# Designing a minibinder for a restriction enzyme domain

The target is a bacterial type I restriction enzyme R protein N-terminal domain-containing protein.

Target sequence: MNLPEIDCNIRKKEGKIEIFDVIRKKFVALTPEEWVRQHIVHFLIFQRDYPRSLIRVESGLKYNQLKKRSDILVYNRMARPFLVVECKSYDVSISQATLNQVSIYNKQLGAQFAMVSNGLIHYCCEFDHGAGKMKFIDSFPAFK

Starting binder: MKLSPEAIKLLEFFRAFARKAEEEGRPDPFPVSDRTHVALARLLGLDEFEEAYRAGKVSSKLEFFNKIEEEIRKKQ

Modelled complex:
């Protein structure tokens, strides 16, 4: 994984291995996707100074009555969507088509940035919703 | 030592991930703190191997997971 190393809490409970989710403040099942999600969340908080209180981590996240499977949603300081991230397991191939699917959800969500990652490869794009345009960018967006 | 089916699946995931990361020439295929790596090894009953790896400060996580896979096969 090309993300910085993290210090995370892992436990075994009833034969299951769990990882602490620093956003939801609870232990969840440790899966390949959750491993990627926690690395990205830690990166945003500790390497890019994203405010933790503006980050949401949900399966089946709802926004404006949409049922959405966003893994990570970040709001800006105006309480508007800023970044949406879709996390995949390391063994899932991702491509521009994968990011296009997130782009479809983002037309109603309205986040300024969208990202898809499997922990090894990251695609990110910036949206101009007024012009109906998007462009790929080479890095994680700075929080502003 | 008996590993749960869930622990075996998780070990197979870590091994596959570490192998792919090393094939890409990464110096640390598992970017977690030493504390986290030790905790994971202890949960899997492999703490003596992890301690030897950590003391050496050498990227041997693939070898670590190869040894885990070998141990699983011995018990099948």
């Amino acid at each position: 994984m090309n993300l910085p190393e993290i210090d995370c809490n892992i436990r075994k409970k009833e034969g299951k291995i769990e990882i602490f989710d620093v956003i939801r403040k609870k232990f969840v099942a440790l899966t390949p996707e959750e491993w990627v999600r926690q690395h990205i969340v830690h990166f945003l908080i500790f390497q890019r100074d994203y405010p933790r209180s503006l980050i949401r981590v949900e399966s089946g996240l709802k926004y404006n009555q949409l049922k959405k499977r966003s893994d990570i949603l970040v709001y800006n300081r105006m309480a508007r969507p800023f970044l949406v991230v879709e996390c995949k397991s390391y063994d899932v191939s991702i491509s521009q088509a994968t990011l296009n699917q997130v782009s479809i959800y983002n037309k109603q969500l309205g986040a300024q940035f969208a990202m898809v990652s499997n922990g090894l490869i990251h695609y990110c794009c910036e949206f101009d919703h007024g012009a109906g345009k998007m462009k790929f960018i080479d890095s994680f967006p700075a929080f502003k | 030592m008996k590993l749960s089916p869930e622990a075996i699946k998780l070990l197979e995931f870590f091994r596959a991930f570490a192998r792919k990361a090393e094939e890409e020439g990464r110096p640390d295929p598992f970017p977690v703190s030493d504390r986290t790596h030790v905790a994971l090894a202890r949960l899997l009953g492999l703490d003596e191997f992890e301690e030897a790896y950590r003391a050496g400060k050498v990227s041997s996580k693939l070898e670590f997971f190869n040894k885990i896979e070998e141990e699983i096969r011995k018990k099948q």

All structures and binding effects described here are computed, not measured in a laboratory.

## Candidate 1

The starting binder is the first template and has no reliably modelled pose, so Thr36 and Leu43, in its second helix, have no assignable contacts. Does T36W + L43D impair binding?

Prediction: Yes, binding is impaired, and the pose stays uncertain. Either the bulky ring or the new charge could be responsible.

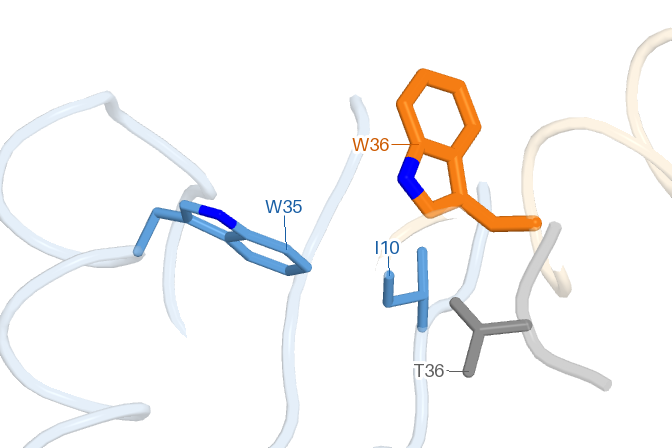
T36W near target Ile10 and Trp35, with the old binder overlaid on the new pose (old side chain gray, new orange, target residues blue). In every panel, a dashed line is a polar contact in that particular model; a bond that most other predictions lack is treated as absent in the text.

## Candidate 2

Binder Leu10, in the first helix, has no established partner. Does L10V hurt or help binding?

Prediction: Neither. Valine is shorter but still hydrophobic, and the binder's placement remains unresolved. The template keeps leucine.

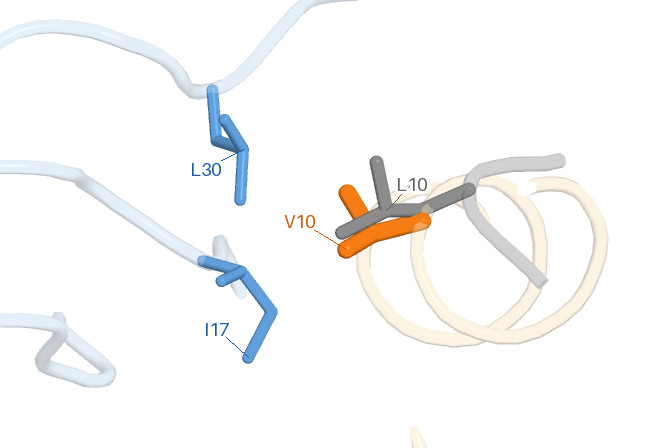
L10V with target Ile17 and Leu30.

## Candidate 3

Phe14 and Ala16 share that helix, also without known contacts. What is the net effect of F14Y + A16M?

Prediction: A net loss in binding. One mutation adds a hydroxyl and the other bulk, but no dependable pose shows which matters.

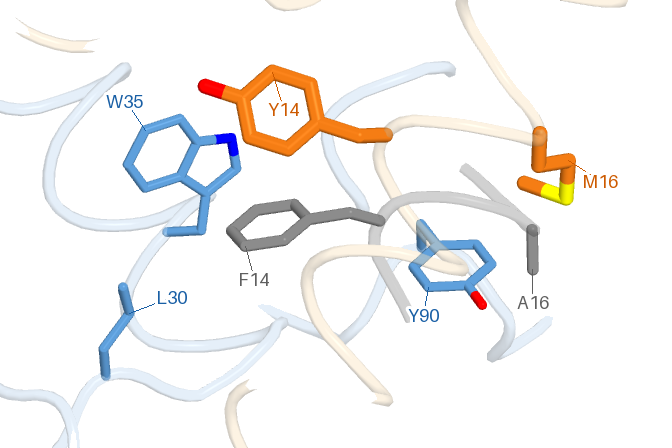
F14Y + A16M with target Leu30, Trp35 and Tyr90.

## Candidate 4

Val32 sits in the loop between the binder's first two helices, its partners undetermined. V32H would impair recognition of the target: true?

Prediction: True. Histidine is larger and more polar, though the still uncertain pose offers no structural explanation.

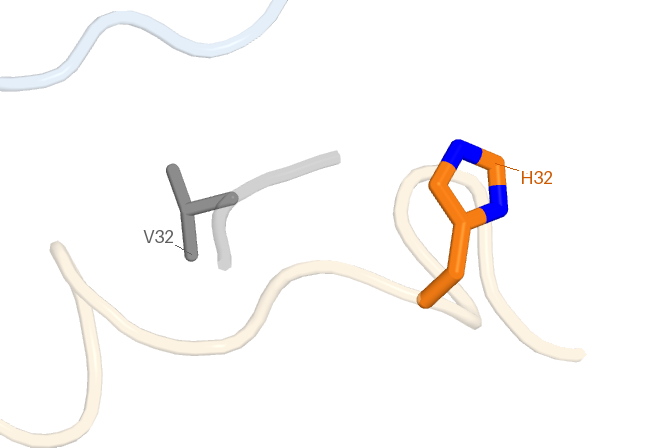
V32H, with the old binder overlaid on the new pose and no target residue close enough to draw.

## Candidate 5

How is binding affected by V32A, at the same unplaced loop residue?

Prediction: Negatively, again with no trustworthy pose. Together with the histidine result, this suggests a preference for a medium-sized hydrophobic side chain.

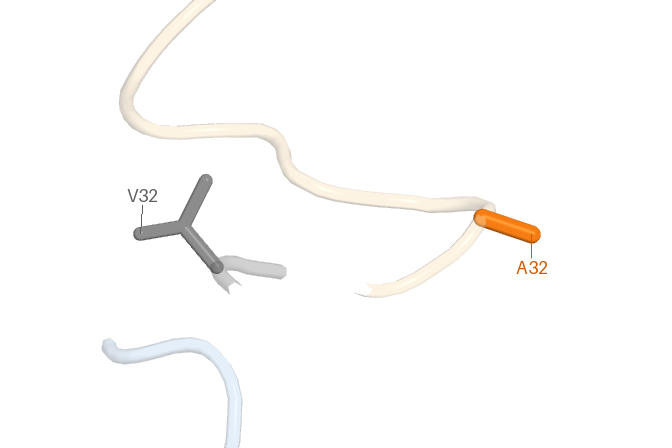
V32A, with the old binder overlaid on the new pose and no target residue within drawing range.

## Candidate 6

Glu24, at the end of the binder's first helix, has no defined contacts. Does E24R impair binding?

Prediction: No, it improves binding, and this becomes the template. A credible pose appears, with Arg24 against target Ile121. Arginine's long hydrocarbon stem may suit that neighbor; no salt bridge accounts for the gain.

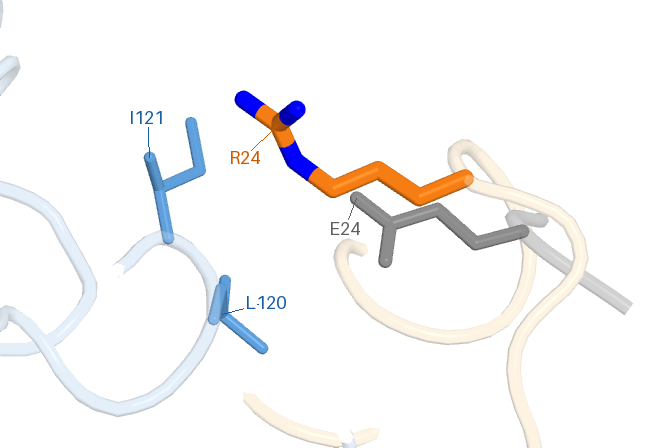
E24R with target Leu120 and Ile121.

## Candidate 7

Binder loop residue Pro29 rests on target Leu120, while Leu44, in the second helix, grazes target Ile17. Does P29V + L44F hurt or help?

Prediction: It hurts binding, and the pose becomes unreliable. Removing proline may loosen the loop, or phenylalanine may crowd the helix.

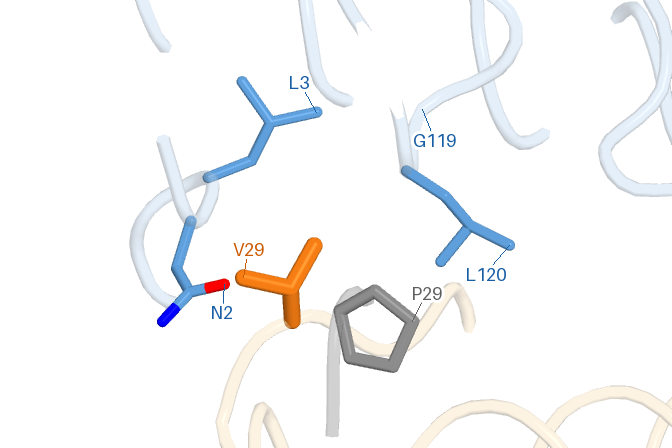
P29V near target Asn2, Leu3, Gly119 and Leu120, with the variant overlaid on the earlier pose.

## Candidate 8

Binder Val32 now lies against target Trp35. What is the net effect of V32I?

Prediction: No net effect on binding, so valine stays. Isoleucine also meets Trp35, consistent with a site suited to branched hydrophobic residues. The pose shifts, gaining contacts with target Gly15, Ile17 and Pro32 while losing some with Tyr90 and Ile6.

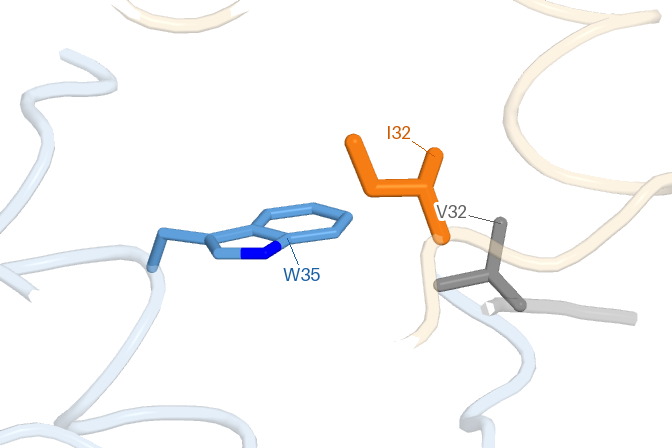
V32I with target Trp35, the old binder overlaid on the new pose.

## Candidate 9

Binder Phe14 touches target Trp35, and loop residue Phe30 nestles among target Trp35, Val36, His39, Tyr90 and Gly119. F14V + F30W would impair recognition: true?

Prediction: True, and the binder no longer settles into a clear pose. Valine may leave a gap beside Trp35, or tryptophan may overfill Phe30's site; the two effects cannot be separated.

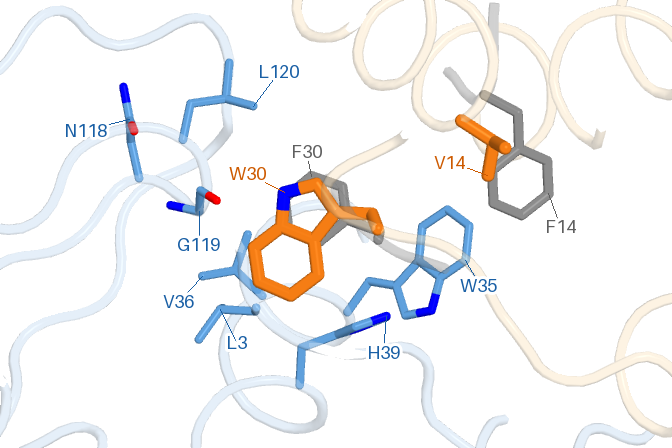
F14V + F30W with target residues including Trp35, Val36, His39 and Gly119.

## Candidate 10

Binder Pro31, in the loop, contacts target Pro4 and Glu5, while its backbone hydrogen-bonds to His39 and to the backbone of Ile6. How is binding affected by P31Y?

Prediction: Negatively, leaving the pose in doubt. Proline's compact, rigid ring probably holds the backbone in position for those bonds, which tyrosine would do less well.

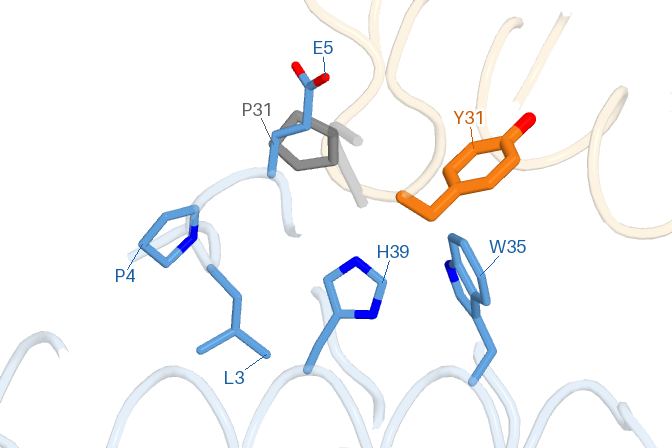
P31Y with target Leu3, Pro4, Glu5, Trp35 and His39.

## Candidate 11

Lys9, in the binder's first helix, makes no consistent target contact. Does K9R impair binding?

Prediction: No, it improves binding, and the mutation joins the template. Arginine keeps the positive charge and just brushes target Leu30, too little contact to explain the gain.

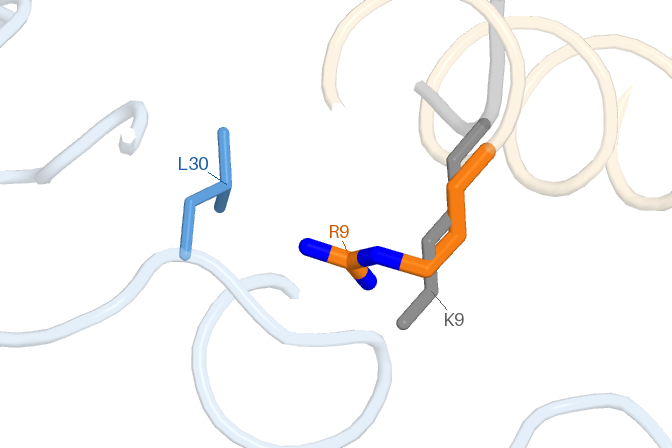
K9R with target Leu30.

## Candidate 12

Binder loop residue Ser33 pairs its backbone with that of target Ile6, and both touches and hydrogen-bonds to Asp7. Does S33N hurt or help?

Prediction: It hurts binding greatly, and no convincing pose remains. Asparagine can also form hydrogen bonds, but its larger amide may not fit where the backbones run so close.

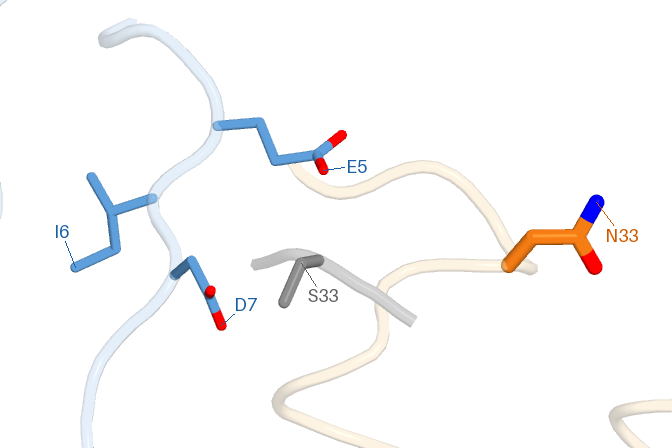
S33N near target Glu5, Ile6 and Asp7, with the variant overlaid on the earlier pose.

## Candidate 13

In the binder's first helix, Ala7 has no stable partner and Phe17 sits against target Trp35 and Tyr90. What is the net effect of A7S + F17M?

Prediction: A large net gain in binding, making this the template. Ser7 contacts target Ile17 and hydrogen-bonds to the backbone of Gly15 and Ile17, while Met17 lies on target Tyr90 and Asp91.

The pose shifts: binder Leu3 reaches target Lys12 and binder Ser4 bonds to Gly15, as binder Glu6 and Ala16 lose contacts. Serine's hydroxyl may anchor the helix and flexible methionine may let it settle, but neither mutation is tested alone.

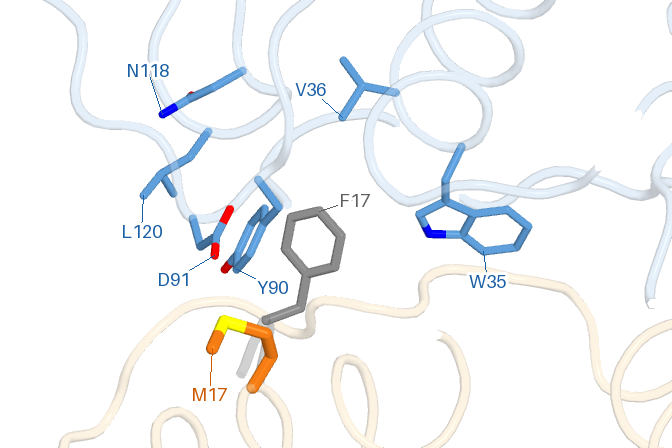
F17M with target residues including Trp35, Tyr90 and Asp91.

## Candidate 14

Binder Thr36 hydrogen-bonds to the backbone of target Cys8. Binder Leu43 covers target Ile10 and Arg11, its backbone bonded to Lys12. T36M + L43I would impair recognition: true?

Prediction: True, and severely. Met36 touches target Cys8, Ile10 and Trp35 but loses threonine's hydrogen bond, while Ile43 keeps leucine's contacts. The loop also loses its bonds from Ser33 to Ile6 and Asp7, and from Pro31 to His39. Added packing apparently cannot replace this polar network, though either mutation could be the cause.

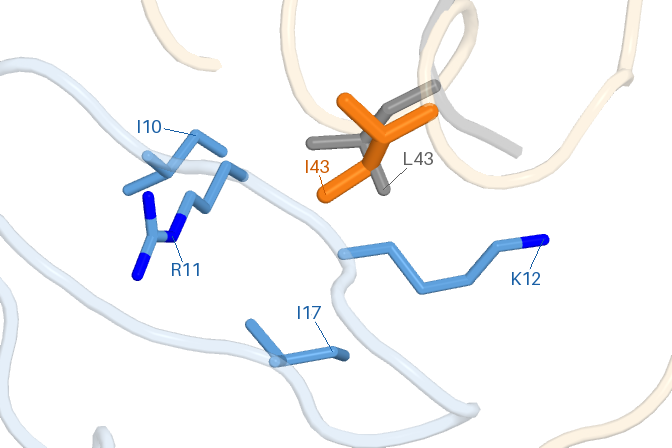
L43I with target Ile10, Arg11, Lys12 and Ile17.

## Candidate 15

Binder loop residue Pro27 meets target Met1 and Leu120, and its backbone hydrogen-bonds to Tyr90. How is binding affected by P27Y?

Prediction: Very negatively. Tyr27 touches target Asn2 and Leu120, but the Met1 contact and the Tyr90 bond disappear, and binder Met17 leaves target Asp91. Proline likely sets a loop shape that tyrosine cannot maintain.

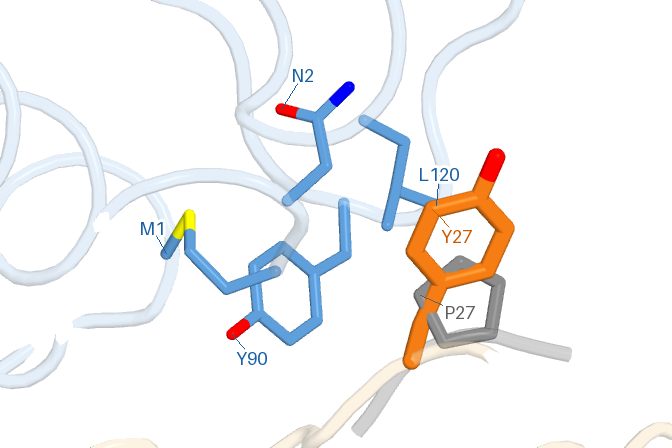
P27Y with target Met1, Asn2, Tyr90 and Leu120.

## Candidate 16

Binder Leu10 now packs against target Leu30, Thr31 and Pro32. Does L10A impair binding?

Prediction: Yes, binding is impaired. Alanine hardly reaches those residues, and despite new packing elsewhere, binder Leu3, Ser4 and Ser7 lose contacts with target Lys12 and Gly15. Some hydrophobic bulk seems necessary here; valine was tolerated, though on a template without a settled pose.

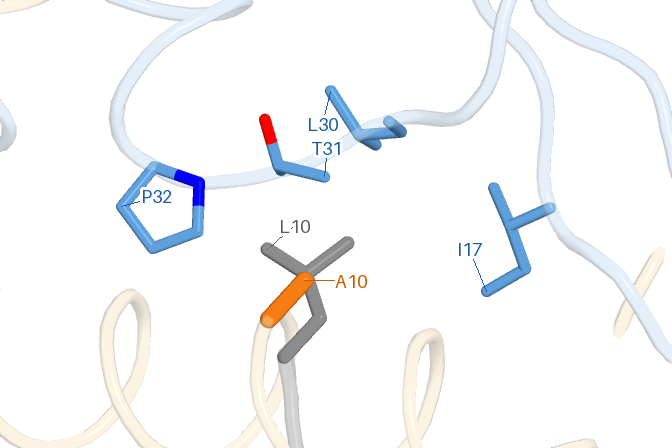
L10A with target Ile17, Leu30, Thr31 and Pro32.

## What the target wants

The best design is candidate 13, carrying A7S + K9R + F17M + E24R. It is predicted to bind far better than the starting binder, with a confidently modelled interface.

Final sequence: MKLSPESIRLLEFFRAMARKAEERGRPDPFPVSDRTHVALARLLGLDEFEEAYRAGKVSSKLEFFNKIEEEIRKKQ

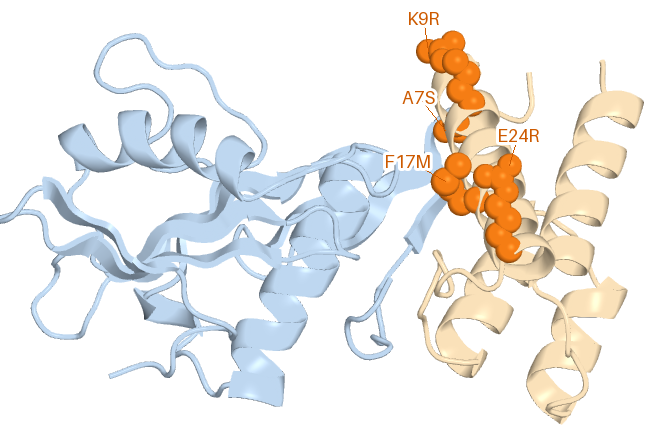
The final complex, with the target pale blue, the binder pale orange and side chains that differ from the start as orange spheres.

The predictions favor a closely fitted binder loop along the target's N-terminal stretch. Pro27 and Pro31 appear to shape it, and small, polar Ser33 bonds to target Ile6 and Asp7. In the second helix, Arg35 forms a salt bridge with target Asp7, Thr36 bonds to the Cys8 backbone, and Leu43 covers Ile10 and Arg11.

They also favor hydrophobic side chains around target Trp35, supplied by binder Phe14, Phe30 and valine or isoleucine at 32, with Leu10 on the Leu30 to Pro32 patch. Binder Ser4 and Ser7 hydrogen-bond to the backbone around target Gly15, and Met17 meets Tyr90; Ser7 and Met17 are supported only as a pair. Arginine is favored at 9 and 24, although neither is part of the final interface.

The predictions argue against tyrosine at 27 or 31, asparagine at 33, alanine at 10, and alanine or histidine at 32. Paired changes at 36 and 43, 29 and 44, 14 and 16, or 14 and 30 are also disfavored. Overall, keeping the loop's shape and hydrogen bonds appears to matter more than adding bulk.